The target is a pyridoxamine 5'-phosphate oxidase family protein from Chloroflexota.

Target sequence: MGTLHLPPEVEAVFREFRTCEFTTVNRQGQPLTWPTEPYYDAPEGRLIVTASIAFPVKAYNARRHPQVAMLFSDPTGAPLSDPPAVLVQGEATVTELVDDPAWSYAMFKESVLRQPRARSFVSNPLARRLFTFQFQRLAICVQPQRILVWPRGDRGQTPTELEVRYVE

Starting minibinder sequence: GPTLEELVDEAEALQKRLIRIVKRDMVPASDPKFWRLAELARASHAVSNAAPGATPDNFGDFRRKLRRFQRLFREFLVTDAAEAGQ

The predicted pose of the binder on its target:
Amino acid sequence: MGTLHLPPEVEAVFREFRTCEFTTVNRQGQPLTWPTEPYYDAPEGRLIVTASIAFPVKAYNARRHPQVAMLFSDPTGAPLSDPPAVLVQGEATVTELVDDPAWSYAMFKESVLRQPRARSFVSNPLARRLFTFQFQRLAICVQPQRILVWPRGDRGQTPTELEVRYVE
Amino acid sequence: GPTLEELVDEAEALQKRLIRIVKRDMVPASDPKFWRLAELARASHAVSNAAPGATPDNFGDFRRKLRRFQRLFREFLVTDAAEAGQ
Repeated sequence: MGTLHLPPEVEAVFREFRTCEFTTVNRQGQPLTWPTEPYYDAPEGRLIVTASIAFPVKAYNARRHPQVAMLFSDPTGAPLSDPPAVLVQGEATVTELVDDPAWSYAMFKESVLRQPRARSFVSNPLARRLFTFQFQRLAICVQPQRILVWPRGDRGQTPTELEVRYVE
Repeated sequence: GPTLEELVDEAEALQKRLIRIVKRDMVPASDPKFWRLAELARASHAVSNAAPGATPDNFGDFRRKLRRFQRLFREFLVTDAAEAGQ
């Protein structure tokens, strides 16, 4: 569908936040929330969260019940000054296990740049061989349906709802 | 006994096999097999996480985690074969 039309400060949240609170609904209808690393796929106008095969529950929940939420509330580690808090509600599509080398490389590169733990794996040749297991992941692709924004993260105020639309 | 490099070869081969099983069998969370696969995957992560600290002269922790992963994998295969025969 193309790039989302976003205020610059909201786009910066999607690009720069290190974590979001990702919510799925389980078989019993109970919401479950995990801190996860978000990725912004600007060309396709969507957000991406991944799940390890070791901890696959969020992917299974999202596949069964595609209505999910991503809350961007914690700016820790992002190079942003007074960013907004953002809630995204959207529809998830969950991939098969990702085995696209180009996509996996792009995702791995961003993870290494953001995550000090990943650096310890890449510096040791034997550990590098076993590091690829960490990147055998399911991708949970979230198409935004509703976006709520709290300016400067001030959740005491009524949020602004953005119209979800795409740049032509 | 085996060298660190030989143990890494074993670990890598077993991790690749686990990945193939997971891709083939994407079972629902209500199936007990799902939780057994998750346990295996956690044991595999423990092996990977031990690798940066392993050296040719000191890899006992890595070896212990690999032997646990191997044991859990063998048990998984036995149980899986039994269930498939029913």

No binder here has been made or assayed; all structures and binding effects are predictions.

## Round 1: Two helices

What does D9Y/I19V/H45F do to the starting binder? The combination is predicted to be neutral. Y9 gives up a salt bridge to the target's R129, while V19 still meets target F133 and Q136. F45 trades a hydrogen bond with target S52 for packing against S52 and Q134. These changes may offset one another or each matter little. The starting design remains the incumbent, the best so far.

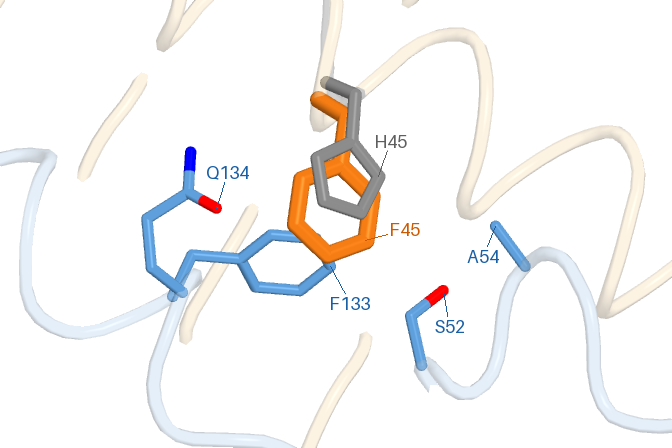
H45F beside target S52, A54, F133 and Q134, with the old side chain gray, the new one orange and target residues blue. Dashes in these pictures mark polar contacts in a single prediction; the discussion ignores those that don't recur across predictions.

## Round 2: Along helix 1

How does the binder fare with V8E/Q15Y? It ranks far lower. V8 lay against the target's L126, R129 and L130, and Q15 against its F133, but the variant cannot be placed reliably on the target. A charge among leucines is a plausible cause, as is tyrosine's bulk, and this round cannot separate them.

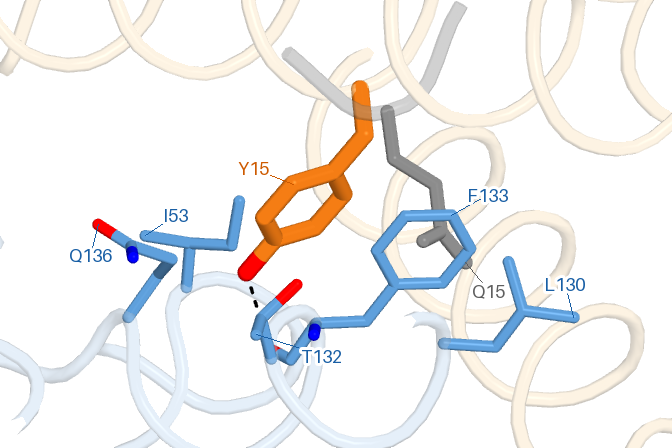
Q15Y with target I53, L130, T132, F133 and Q136.

## Round 3: The end of helix 1

What follows from P28S? Predicted binding is stronger, and this becomes the incumbent. P28 only grazed the target's Y60, and serine has no lasting contact. Elsewhere, binder M26, A38 and A41 gain contacts with target I53, P56 and F133 respectively, while binder V27 loses its backbone hydrogen bond to Y60. Removing the rigid proline may let the helices settle differently.

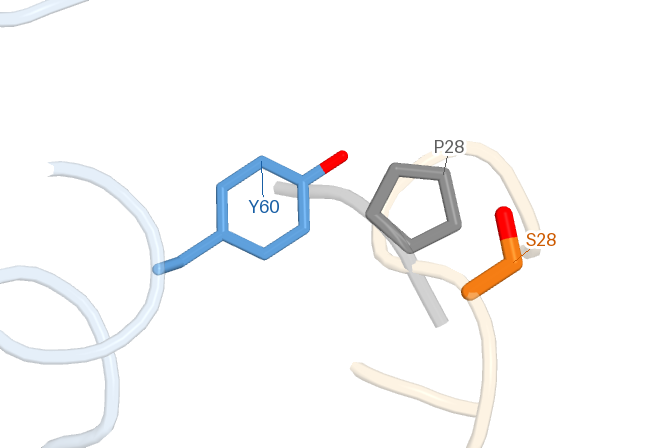
P28S near target Y60.

## Round 4: A serine in helix 2

And if the mutation is S48Q? The rank is essentially unchanged, so the incumbent stays. Serine hydrogen-bonded to the backbone of the target's L130; the longer glutamine reaches F121 and F133 and bonds to Q134. Binder H45 meanwhile loses its own bond to Q134, so the new contacts may merely replace old ones.

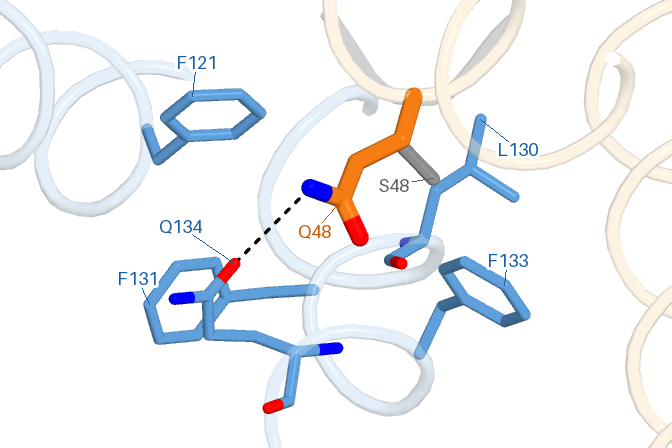
S48Q among target F121, L130, F131, F133 and Q134.

## Round 5: The middle of helix 2

What comes of A38M/S44G? The pair gives a predicted gain and is carried forward. Methionine meets the target's P56 as alanine did, while glycine largely withdraws from its F133. Farther away, the backbones of binder V27 and A29 now hydrogen-bond to target R63, and binder D31 bonds to target Y60. These links may explain the gain, but neither mutation can be credited alone.

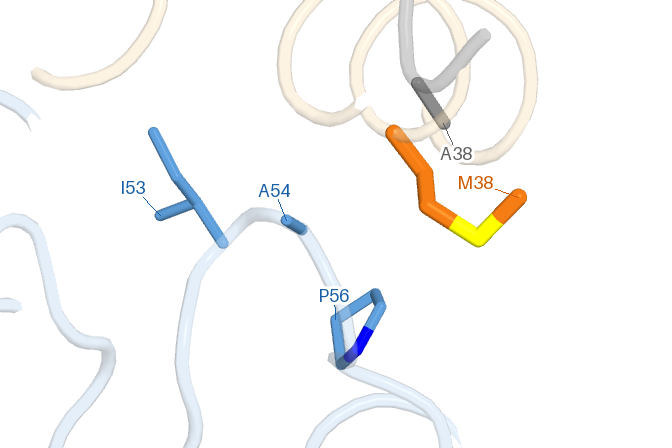
A38M with target I53, A54 and P56.

## Round 6: Helices 2 and 3

Where does H45M/K65E leave the design? About level with the incumbent, which is retained. Methionine keeps histidine's packing against the target's A54, F133 and Q134, but cannot keep its hydrogen bond to Q134. Position 65, in helix 3, has no regular target contact with either charge.

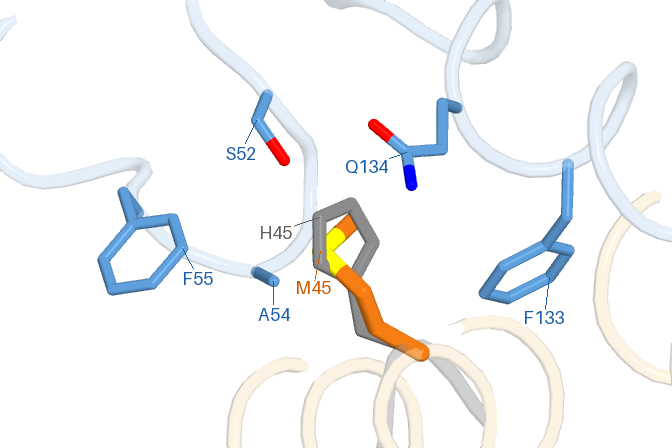
H45M beside target S52, A54, F55, F133 and Q134.

## Round 7: The histidine by itself

What does H45M do alone? It is predicted to be neutral and is not kept. M45 touches the target's A54 and Q134, lacking both the hydrogen bond and, this time, the F133 contact. Since phenylalanine was also tolerated in round 1, filling this space seems to matter more than hydrogen bonding.

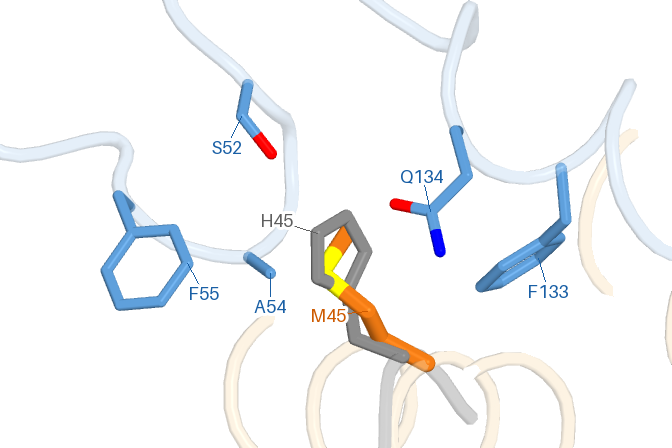
H45M alone, with target S52, A54, F55, F133 and Q134.

## Round 8: Late in helix 2

What is the effect of A51S? A predicted loss. Alanine rested against the target's A127, whereas serine only brushes its F121. The binder's neighboring P52 also loses contact with target S120 and F121. A hydroxyl probably suits this small nonpolar site poorly, since it finds no hydrogen-bond partner on the target.

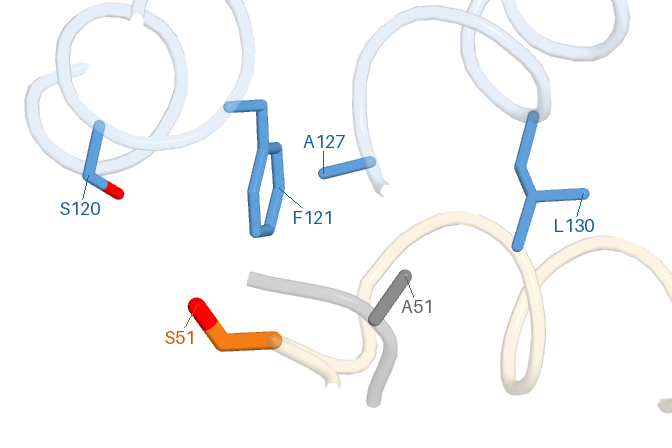
A51S near target S120, F121, A127 and L130.

## Round 9: A ring in helix 3

How does F59Y compare? Predicted binding is about the same, and the incumbent stands. Neither ring makes sustained contact with the target, so the added hydroxyl presumably has little to act on. Binder K23 loses a contact with target D99 at no evident cost.

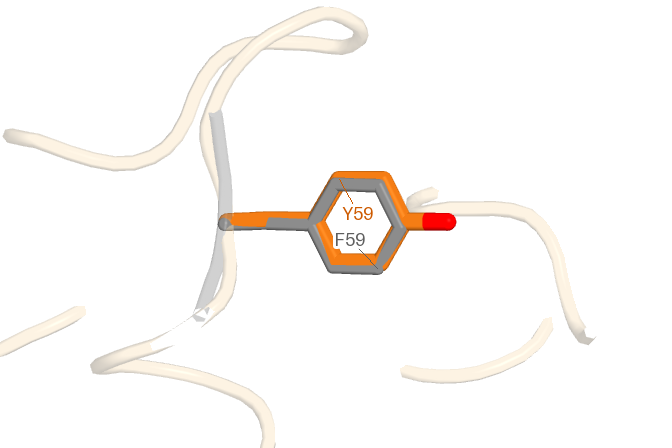
F59Y, with no target residue close enough to draw.

## Round 10: The lysine by itself

What happens with K65E alone? The design ranks neither higher nor lower, and the mutation is set aside. Neither side chain engages the target, which probably explains why reversing the charge matters so little.

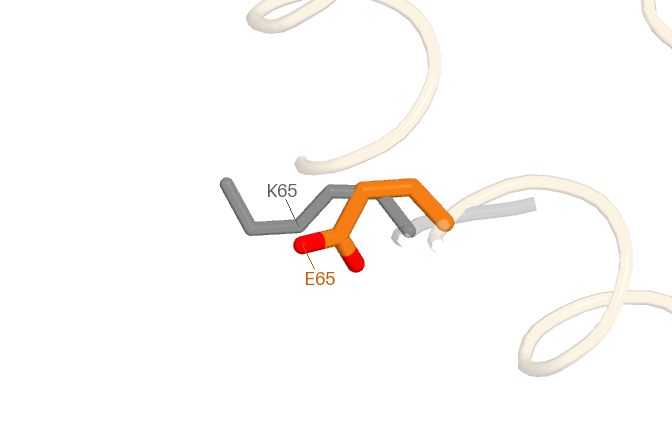
K65E, with no target residue within drawing range.

## Round 11: Two rings and an acid

What should we expect from V27F/M38F/R42D? The result is a large predicted loss. Binder F27 adds target E96 and L138 to valine's contacts, and F38 still meets target P56. But D42 hardly reaches the target's A54 and F55, where arginine lay against both and hydrogen-bonded to the A54 backbone. Binder M26 also leaves target I53 and P56. Losing the arginine may be responsible, though crowding by the rings could contribute.

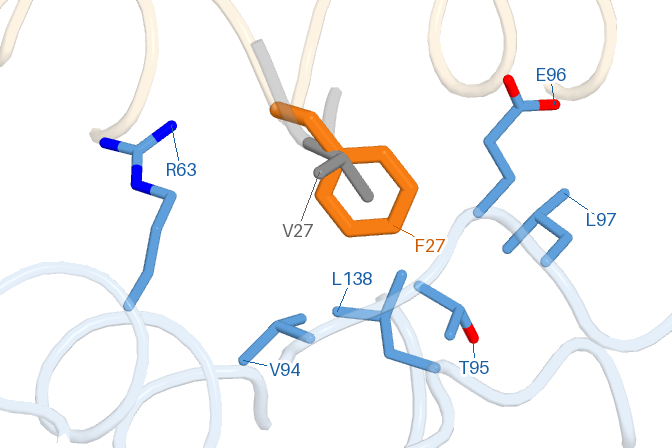
V27F with target R63, V94, T95, E96, L97 and L138.

## Round 12: An alanine in helix 1

How does A11M turn out? It is predicted to be deleterious. Both side chains touch the target's L130, yet with methionine, binder I19 loses target F133, M26 loses target I53, and V27 loses its backbone bond to target R63. Some contacts form elsewhere, but the larger residue appears to shift helix 1 out of its preferred seat.

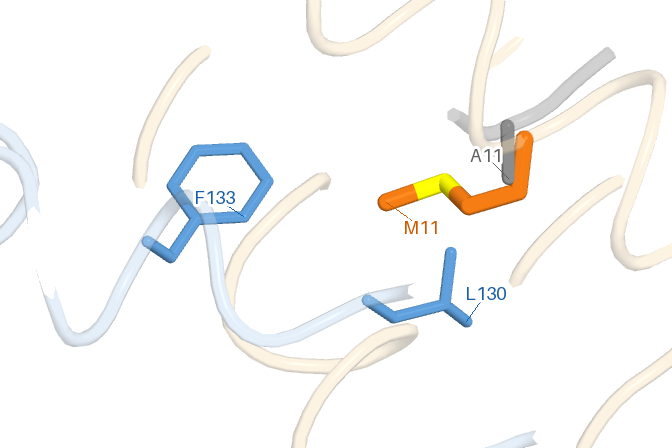
A11M beside target L130 and F133.

## Round 13: A loop and two helices

What do S30P/M38A/K65E do together? The design ranks higher and becomes the incumbent. Positions 30 and 65 stay clear of the target, the restored A38 still meets its P56, and binder W35 gains a contact with P56 too. Proline may stiffen the loop, or alanine may make room for tryptophan. K65E was neutral alone, and the other mutations are not isolated.

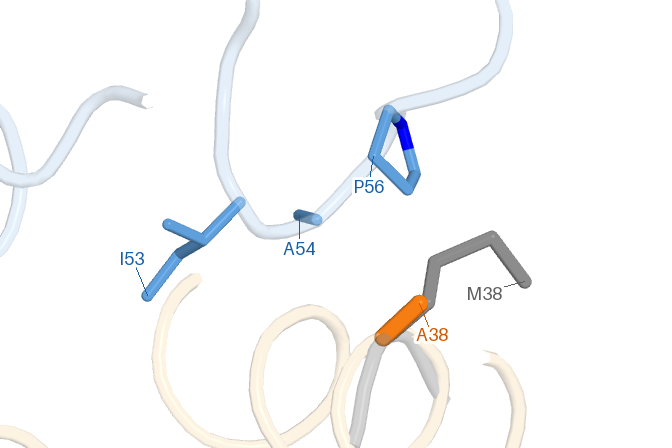
M38A with target I53, A54 and P56.

## Round 14: Early in helix 1

What about E5F? It leaves predicted binding much as it was and is not adopted. Glutamate scarcely reached the target's R129, while phenylalanine settles against its L126. The new contact may lie too near the edge of the interface to add much.

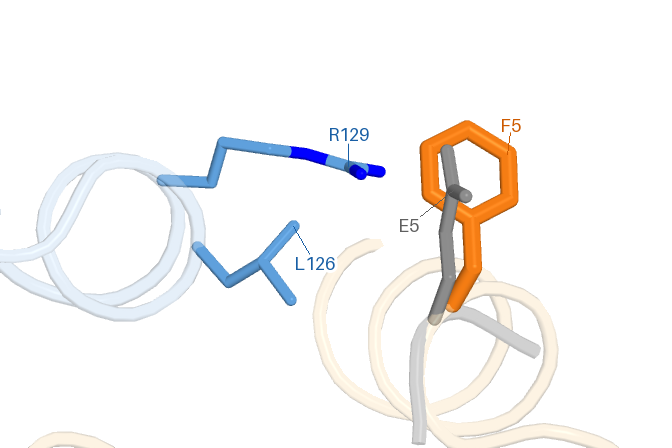
E5F near target L126 and R129.

## Round 15: The tryptophan

How does the design respond to W35R? Predicted binding is weaker. Tryptophan covered the target's P56, V57 and Y60, a surface suited to a broad aromatic ring. Arginine gives up those contacts and brings a positive charge close to the target's R27, so lost packing and repulsion probably both contribute.

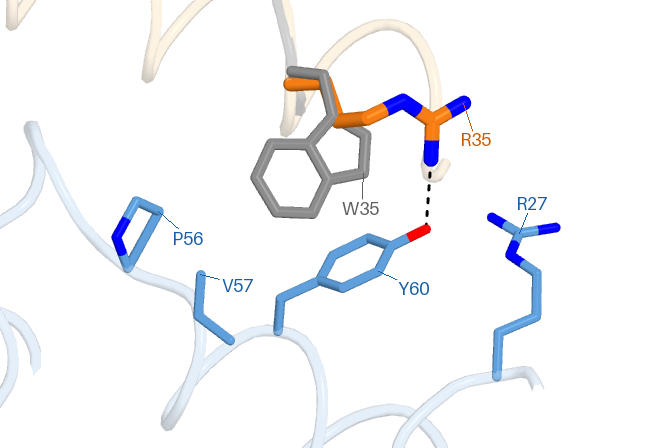
W35R with target R27, P56, V57 and Y60.

## Round 16: Smaller side chains

What results from L4A/V8G/D31S? The variant falls far below the incumbent. A4 and G8 retain only glancing contact with the target's helix around L126. S31 loses aspartate's salt bridges to target R27 and R63 and its hydrogen bond to Y60. Nonpolar packing and charge pairing disappear together, so their shares of the loss are unknown.

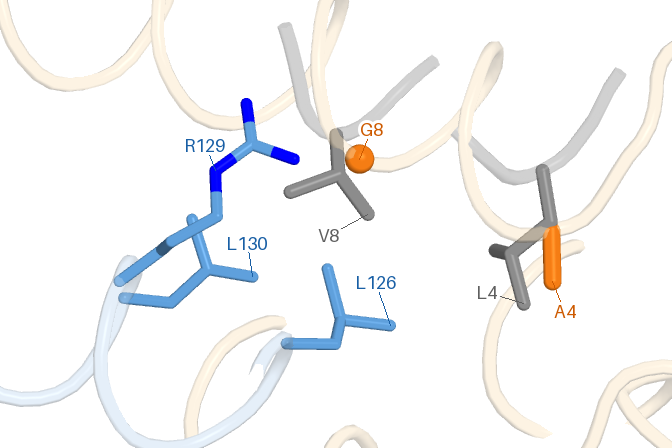
V8G and L4A beside target L126, R129 and L130.

## Round 17: The end of helix 2

What does P52G change? The mutation is predicted to be neutral, and proline stays. It lay against the target's S120, F121 and A127, with a backbone hydrogen bond to N124, while glycine merely skims N124 and A127. The contacts do not explain why so much can go at so little cost.

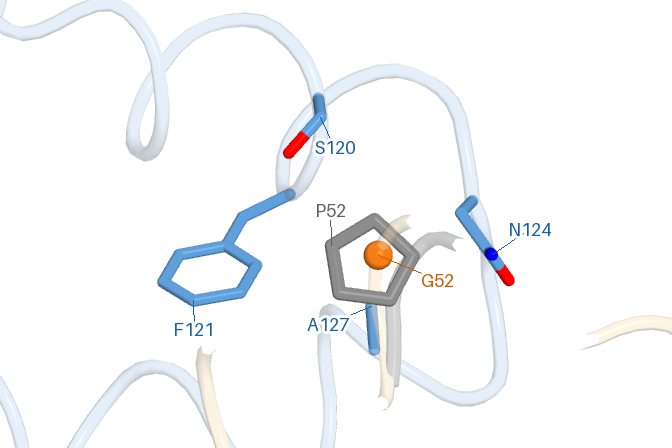
P52G with target S120, F121, N124 and A127.

## Round 18: Opposite charges

Where does Q15R/V27D land? It ranks lower. Binder R15 adds hydrogen bonds to the target's T132 and Q136, but binder L18 and I19 lose target F133. D27 forms a salt bridge with target R63, yet abandons valine's packing against V94 and T95 and approaches the target's like-charged E96. The new polar links apparently fail to repay these costs.

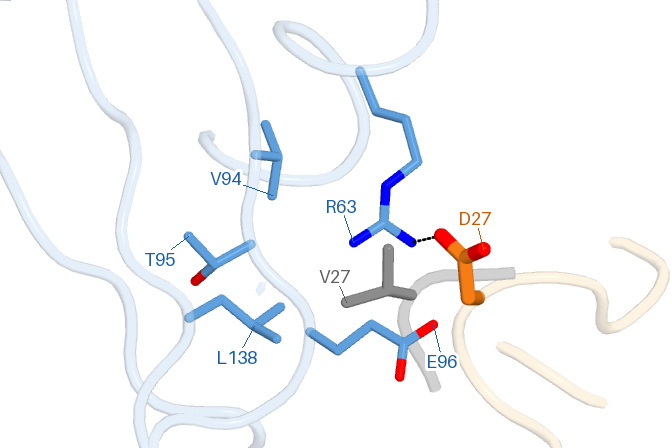
V27D with target R63, V94, T95, E96 and L138.

## What this target asks of a binder

The best design is the incumbent from round 13, which ranks far above the start and has a confidently modelled interface. It carries P28S, S30P, S44G and K65E, with position 38 back at alanine.

Final sequence: GPTLEELVDEAEALQKRLIRIVKRDMVSAPDPKFWRLAELARAGHAVSNAAPGATPDNFGDFRRELRRFQRLFREFLVTDAAEAGQ

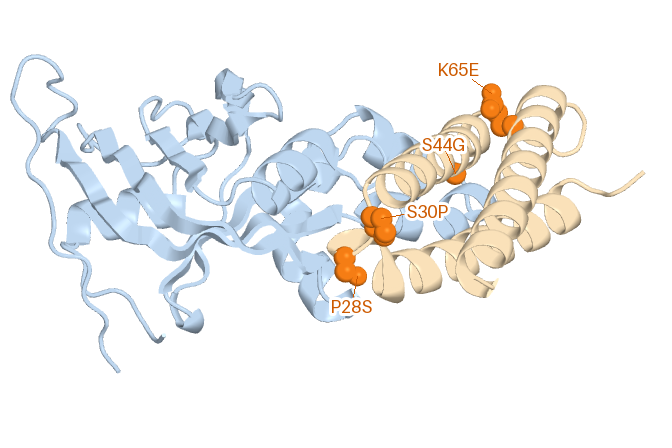
The final complex, with the target pale blue, the binder pale orange and side chains that differ from the start as orange spheres.

The predictions favor nonpolar side chains of fitting size. Binder L4, V8 and A11 cover the target's L126 and L130, while L18 and I19 meet its F133. Binder F34 and W35 spread aromatic rings over target P56 and Y60, V27 rests on target V94 and T95, and A51 suits target A127.

Polar contacts complete the modelled interface: binder D31 pairs with target R27 and R63, and binder R42 bonds to the backbone of target A54. The evidence for these, as for positions 4, 8 and 27, comes from combined mutations.

The predictions argue against methionine at binder position 11, arginine at 35 and serine at 51, and less directly against charging 8 or 27 or shrinking 4 and 8. Positions 5, 45, 48, 52, 59 and 65 tolerate the substitutions tried. None of the retained mutations makes firm contact with the target, which suggests that seating the existing contacts well matters more here than adding side-chain contacts.